Target, a DUF4158 domain-containing protein from an unclassified Clostridium (possibly just one domain of it): MIKDFNLNLRELQLVYNKSNEAKIGFAVLYKYLQNYGKFPESKEAVSEKSIEFIAKQLKIDGKTYLNYDFNSRNAFFHKEQIREELCFREYSKNDMESIKE

Starting design, a 71-residue minibinder: SPEEIEYRNRAFTIAERLYLSLLASGKIKSIEQLREELSRAIKENGVPEKIGEELLDLFVNTAELRLEAAQ

Structure prediction before any mutation:
């Protein structure tokens, strides 16, 4: 479902700060882990329609995704960052809700 | 570069506040008004024009997508 790849403003900020070549690949890894609990096994696990939706939100060429290698050293560091970001976001969200009560 | 990242982050903070004015409070009534308010606030907060213009298009695009989804 392409709604699973919707980027809120904070997610957009994180993704946009990556190089153009890495933006779509990073967004895919982030949203896939967030929504499905694991990283995708391959780039084909995400439909072309979803890739184009991510590209539209970022205002970049969807073809840049073709050059992102999920098994590269760069992707390894992205996956590590994503695990930390999703864990920290969940914790911070809970803390903010507690404070507001 | 670290300086460019800082300017981008400043612009995103401005956009977050103005999205609330569009989506929640209703003080901003249209995408066109949002663009004007974003452009003004980004310039007033010292974001270089090149960075601000690029992000302005991104922010307007994002707001349009969110309003379409809310319909």
């Amino acid at each position: 479902m392409i709604k699973d790849f919707n980027l809120n403003l904070r997610e957009l900020q994180l993704v946009y700060n990556k190089s153009n070549e890495a933006k779509i690949g990073f967004a895919v890894l982030y949203k896939y882990l967030q929504n499905y609990g694991k990283f995708p096994e391959s780039k084909e696990a995400v439909s072309e329609k979803s890739i184009e939706f991510i590209a539209k939100q970022l205002k970049i060429d969807g073809k840049t995704y073709l050059n992102y290698d999920f098994n590269s050293r760069n992707a390894f560091f992205h996956k590590e960052q994503i695990r930390e970001e999703l864990c920290f976001r969940e914790y911070s969200k809970n803390d903010m809700e507690s404070i507001k009560e | 570069s670290p300086e460019e990242i800082e300017y981008r982050n400043r612009a995103f903070t401005i956009a977050e506040r103005l999205y609330l004015s569009l989506l929640a409070s209703g003080k901003i009534k249209s995408i066109e008004q949002l663009r004007e308010e974003l452009s003004r606030a980004i310039k007033e907060n010292g974001v270089p024009e090149k960075i601000g213009e690029e992000l302005l298009d991104l922010f307007v695009n994002t707001a349009e997508l969110r309003l379409e989804a809310a319909q």

The site was a mostly helical surface comprising target L9, L12, Q13, Y16, N17 and K56 to K59, which the binder met with helices 1 and 3. All structures and binding effects described here were computed, not measured. Each mutant was made from the best design so far, called the reference, which at first was the starting design.

## Mutant 1: L55I

Binder L55, in helix 3, rested against target Y16. Against the reference, L55I lost on predicted affinity. Isoleucine still reached Y16, and binder R66 gained a hydrogen bond to the backbone of target L7, but binder F12 and Y19 both lost target L9. Branching near the backbone may have shifted how the helices sat.

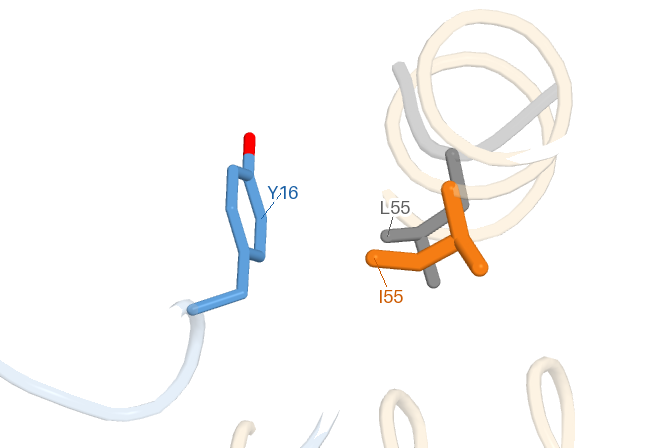
L55I beside target Y16, with the old side chain gray, the new one orange and target residues blue. Throughout, dashed lines are the polar contacts of just the one model drawn; the discussion ignores those that don't recur across predictions.

## Mutant 2: F12S

Binder F12, in helix 1, lay against target L9, L12 and Q13. With F12S installed, the binder was predicted to be far inferior. No reliable bound arrangement emerged. Serine probably could not replace the ring's broad nonpolar surface.

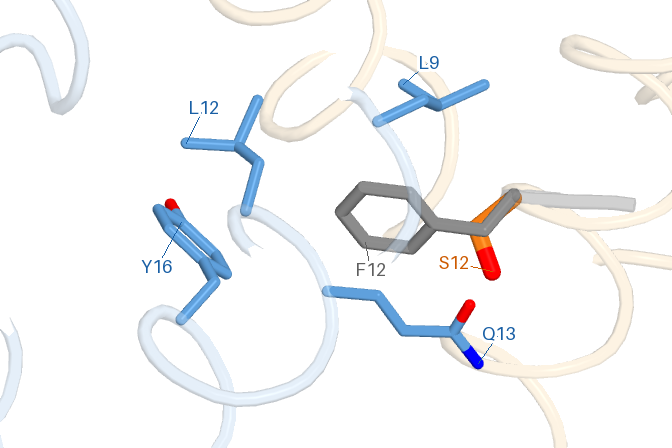
F12S laid onto the earlier design's pose, with target L9, L12, Q13 and Y16.

## Mutant 3: E54R

Binder E54, in helix 3, touched target Y16 and hydrogen-bonded to it. E54R was rated as probably a much worse binder. The complex could not be modelled with confidence. Arginine reversed the charge and could not accept a hydrogen bond from the tyrosine hydroxyl, either of which may have mattered.

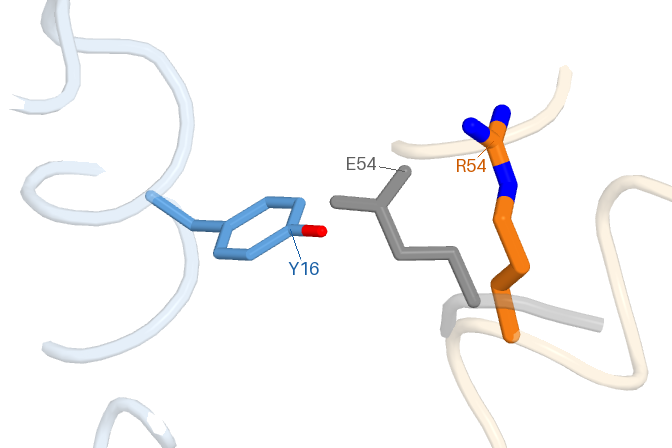
E54R beside target Y16.

## Mutant 4: L55H

Histidine replaced the binder leucine that leaned on target Y16. With L55H introduced, predicted affinity fell sharply. The binder's placement became uncertain. A polar ring was presumably a poor match for a space that leucine fitted.

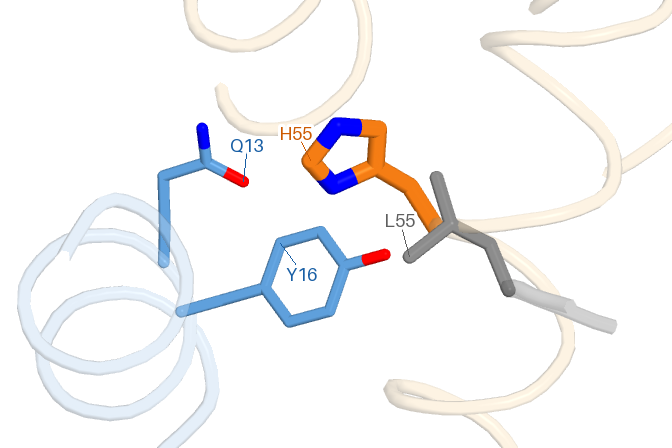
L55H with target Q13 and Y16.

## Mutant 5: L58M

Binder L58, in helix 3, contacted target L12, Y16 and the target's own L58. The prediction for L58M was much worse binding. No dependable pose was found. Methionine is also hydrophobic, so this cluster seemed to need leucine's compact, branched shape.

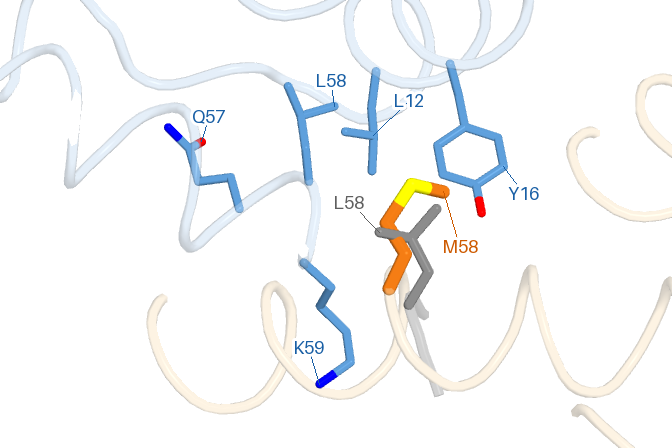
L58M laid onto the earlier design's pose, with target L12, Y16, Q57, L58 and K59.

## Mutant 6: L55F

This edit put phenylalanine in place of binder L55, next to target Y16. Against the reference, L55F lost heavily on predicted affinity. Its docking was unresolved. Since isoleucine had cost less than either ring, the space likely suited an aliphatic side chain of leucine's size and shape.

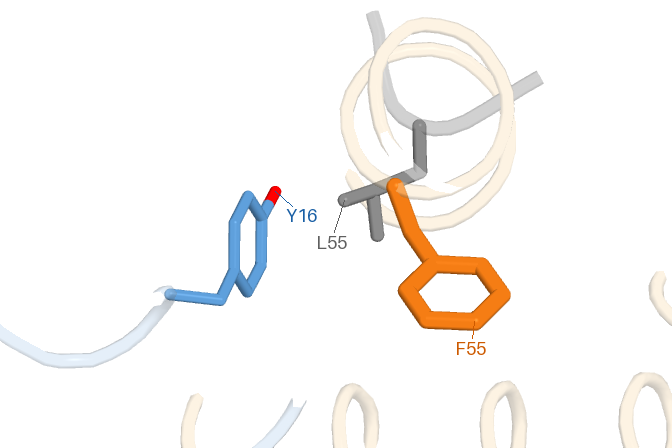
L55F beside target Y16.

## Mutant 7: F12Y

The edit added a hydroxyl to binder F12, the ring touching target L9, L12 and Q13. With F12Y installed, the binder was expected to be far inferior. The model settled on no trustworthy complex. The hydroxyl may have been crowded, or buried without a partner.

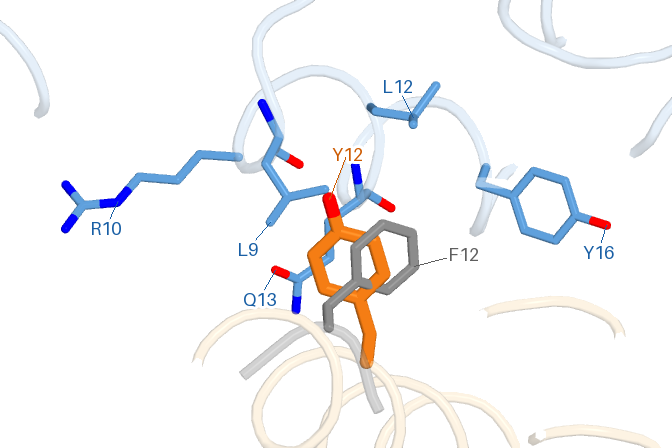
F12Y laid onto the earlier design's pose, with target L9, R10, L12, Q13 and Y16.

## Mutant 8: A15K

Binder A15, in helix 1, only grazed target L9. A15K was computed to be a much worse binder. It could not be placed reliably on the target. The alanine's small size probably mattered, with little room there for a long, charged chain.

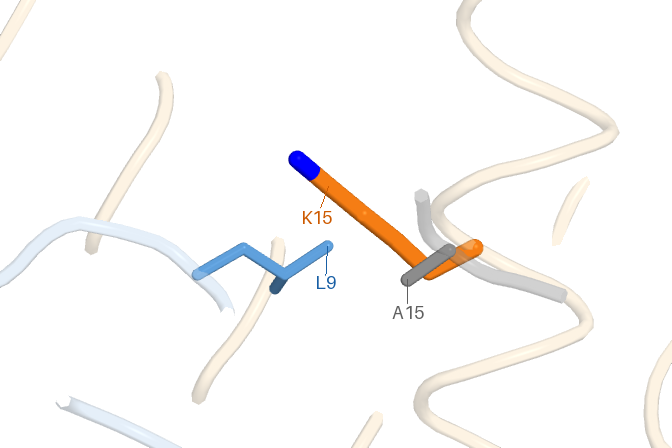
A15K near target L9.

## Mutant 9: F12I

Isoleucine replaced binder F12 against target L9, L12 and Q13. With F12I introduced, predicted affinity dropped steeply. The binding mode was left in doubt. Taken with serine and tyrosine, this suggested a need for a flat, wholly nonpolar ring.

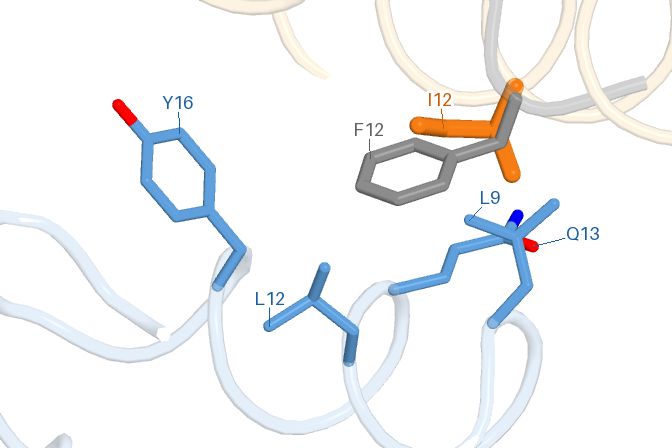
F12I laid onto the earlier design's pose, with target L9, L12, Q13 and Y16.

## Mutant 10: I5R

Binder I5, early in helix 1, made only glancing contact with target N17. In short, I5R was predicted to bind much better, and it became the reference.

Arginine lay against N17. Binder R8 now met target Y16, binder T13 hydrogen-bonded to target Q13, and binder L20 reached target L9. Some packing was lost: binder F12 with target L9, binder E54 with target Y16, and binder T62 with target L12. The longer, polar side chain may have suited this edge and helped seat helix 1 along the target.

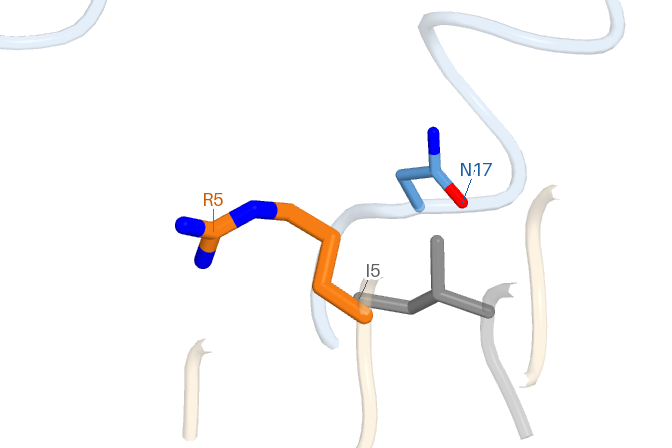
I5R beside target N17.

## Mutant 11: N61Y

Binder N61, in helix 3, hydrogen-bonded to the backbone of target K56 and Q57 and touched target K59. Against the I5R reference, N61Y lost badly on predicted affinity. No credible pose remained. Tyrosine was probably too long to reproduce the small amide's backbone bonds.

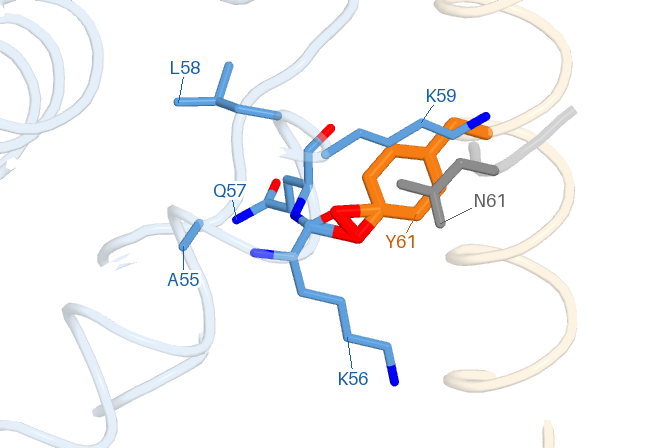
N61Y with target A55, K56, Q57, L58 and K59.

## Mutant 12: T62I

Binder T62, in helix 3, just brushed target L9 and L12. With T62I installed, the binder was predicted to be about equivalent, and the edit was not kept. Isoleucine contacted target L12 and Q57, and binder R8 gained a hydrogen bond to target Y16. Why these additions brought no clear benefit was not evident.

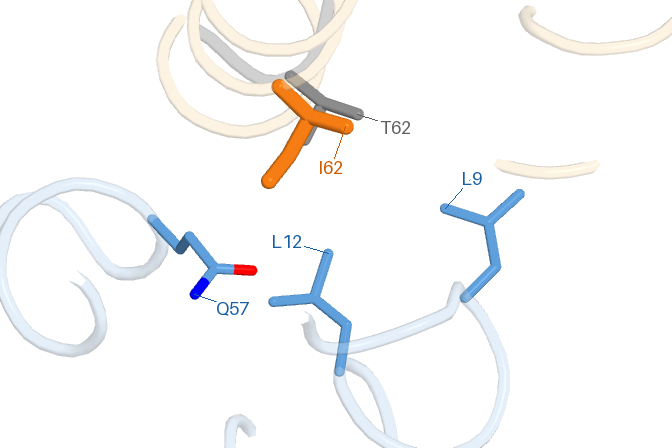
T62I with target L9, L12 and Q57.

## Mutant 13: L65Y

Binder L65, in helix 3, sat against target K56 and Q57. L65Y was rated as probably a far worse binder. The modelled complex was unreliable. The larger, rigid ring may not have fitted where leucine met these side chains.

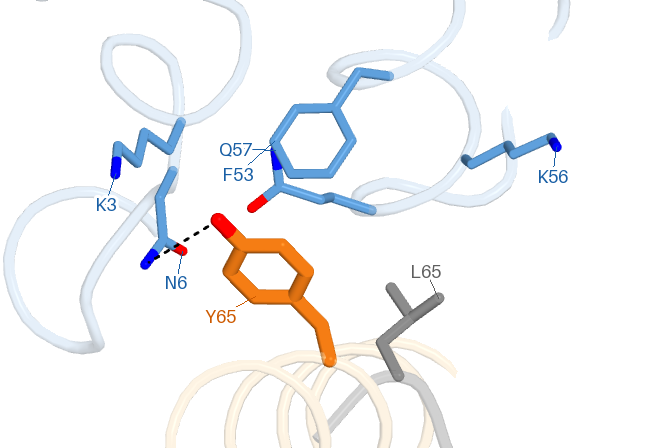
L65Y with target K3, N6, F53, K56 and Q57.

## Mutant 14: L65D

Aspartate replaced the same binder leucine beside target K56 and Q57. With L65D introduced, computed affinity fell a long way. No convincing arrangement appeared, despite the nearby lysine's opposite charge. Both substitutions suggested that this spot favored moderate-sized nonpolar packing.

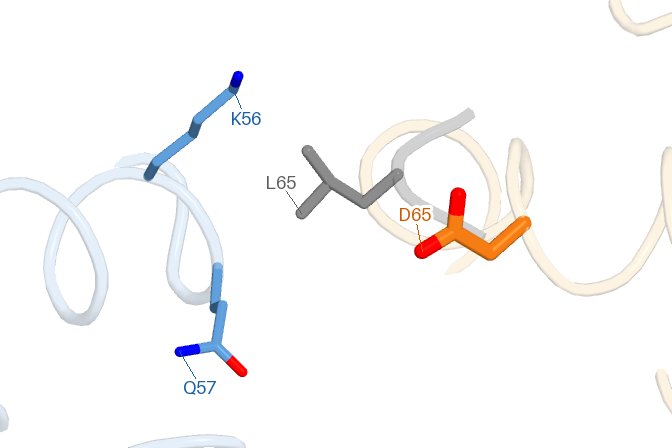
L65D laid onto the earlier design's pose, with target K56 and Q57.

## Mutant 15: E16Y

Binder E16, in helix 1, lay alongside target L9. For E16Y, the prediction was much weaker binding. The binder had no well-defined position on the target. A bulky ring may have been harder to accommodate than a flexible chain.

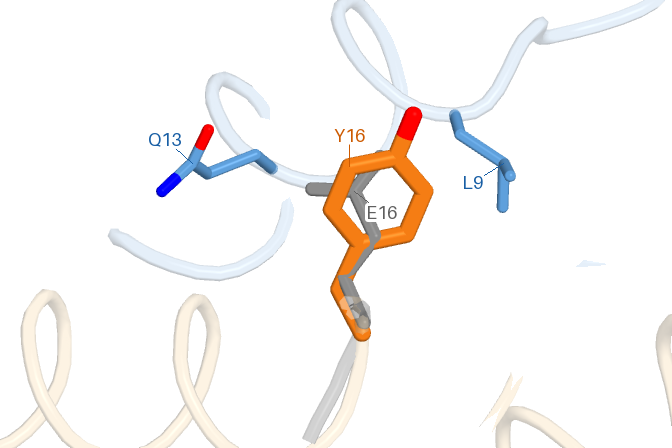
E16Y with target L9 and Q13.

## Mutant 16: E16K

This edit reversed the charge of binder E16, next to target L9. Against the reference, E16K won on predicted affinity, making I5R+E16K the new reference.

Lysine kept the L9 contact. Binder R8 gained a hydrogen bond to target Y16, and binder N9 a backbone hydrogen bond with target Q13. Unlike tyrosine, lysine offered a slim, flexible stem to lay against the leucine. Its charge may also have helped, although no salt bridge appeared.

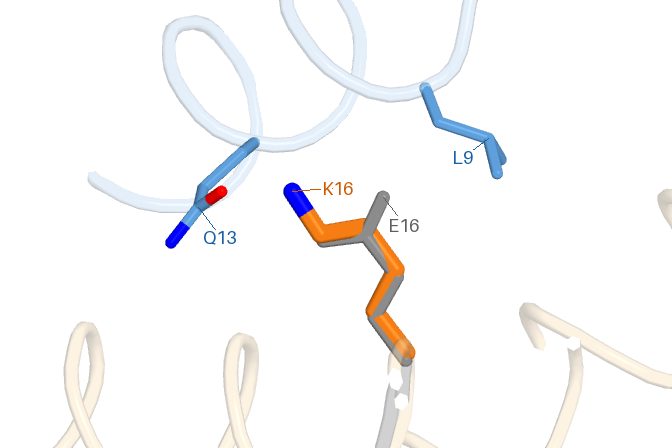
E16K with target L9 and Q13.

## Mutant 17: A11M

Binder A11, in helix 1, had no consistent contact with the target. With A11M installed, the binder was expected to be roughly equivalent, and the reference stood. Methionine found no steady partner either, probably because the position faced away from the site.

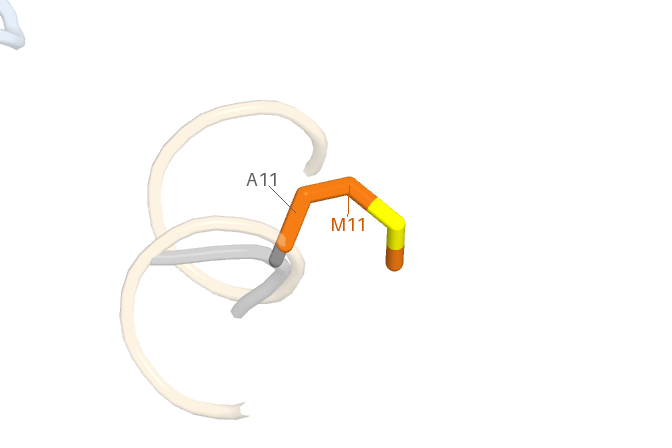
A11M, with no target residue close enough to be drawn.

## Mutant 18: R8V

Binder R8, in helix 1, lay against target Y16 and hydrogen-bonded to it, while sitting near the like-charged target K23. R8V was computed to be a much worse binder.

Valine still touched Y16 but could not hydrogen-bond to it. Target Q13 also lost its bonds to binder T13 and the backbone of binder N9, and binder L20 left target L9. Arginine's hold on the tyrosine apparently steadied helix 1, outweighing any repulsion from K23.

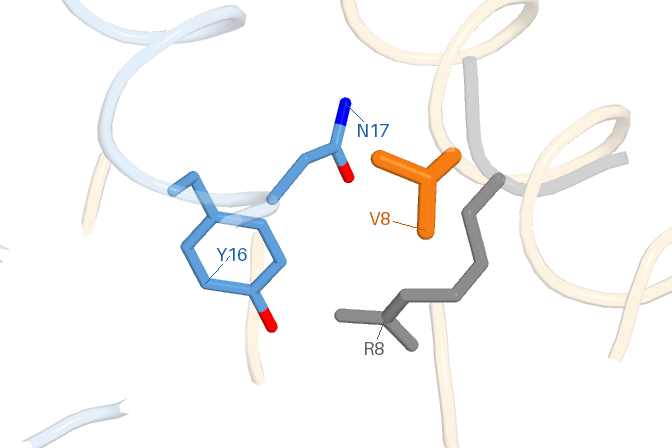
R8V with target Y16 and N17, the old binder laid onto the new pose.

## Mutant 19: N9Y

Binder N9, in helix 1, hydrogen-bonded to target Q13 and N17 and had a backbone bond with Q13 too. With N9Y introduced, predicted affinity held about steady, and the edit was not kept. Tyrosine retained the backbone bond, rested against Q13 and hydrogen-bonded to target R10. These contacts plausibly offset the lost amide bonds.

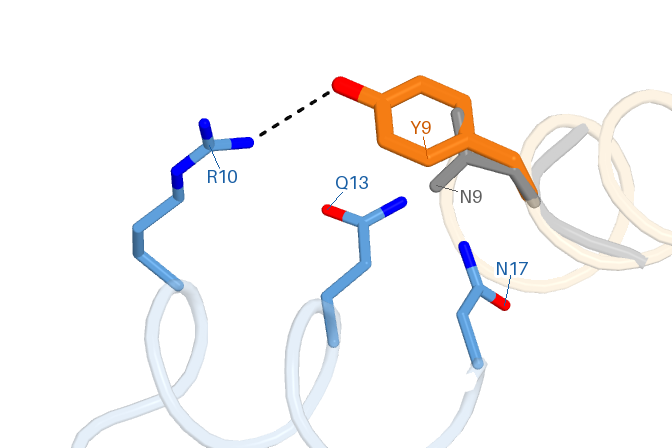
N9Y with target R10, Q13 and N17.

## The resulting design

The best design was I5R+E16K: SPEEREYRNRAFTIAKRLYLSLLASGKIKSIEQLREELSRAIKENGVPEKIGEELLDLFVNTAELRLEAAQ

It was predicted to bind far better than the starting design, with a confidently modelled interface.

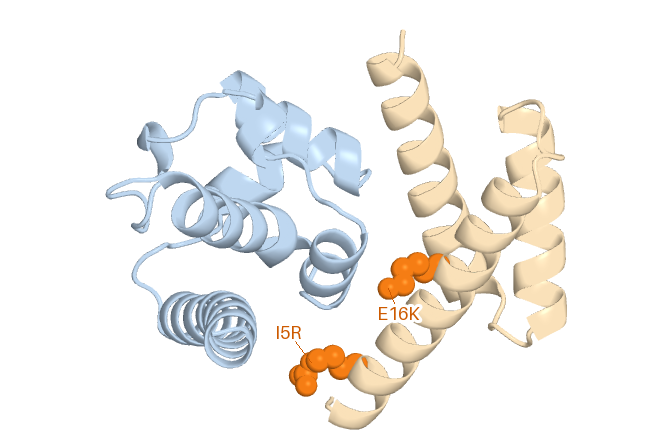
The whole final complex, with the target pale blue, the binder pale orange and side chains that differ from the start as orange spheres.

## What the target wants

The predictions favored closely fitted nonpolar side chains at the center: binder F12 against target L12, Q13 and Y16, binder L55 against target Y16, and binder L58 against target L12, Y16 and L58. Even conservative substitutions there lowered predicted affinity. Binder Y19, L20 and F59 covered target L9, though they were never varied.

Around this core, the models favored hydrogen bonds from binder R8 and E54 to target Y16, from binder N9 and T13 to target Q13, and from binder N61 to the backbone of target K56 and Q57. Leucine suited binder position 65, and binder E68, also never varied, formed a salt bridge with target K56.

Both gains came from long, flexible, positive side chains on helix 1, at binder positions 5 and 16. They seemed to act partly through neighboring residues, since R5 was not itself among the final design's main contacts. Positive charge was no general remedy, as A15K and E54R showed. The predictions also argued against rings at binder positions 16, 55, 61 and 65, aspartate at 65 and valine at 8. Positions 9, 11 and 62 each tolerated the one edit tried, without a predicted gain.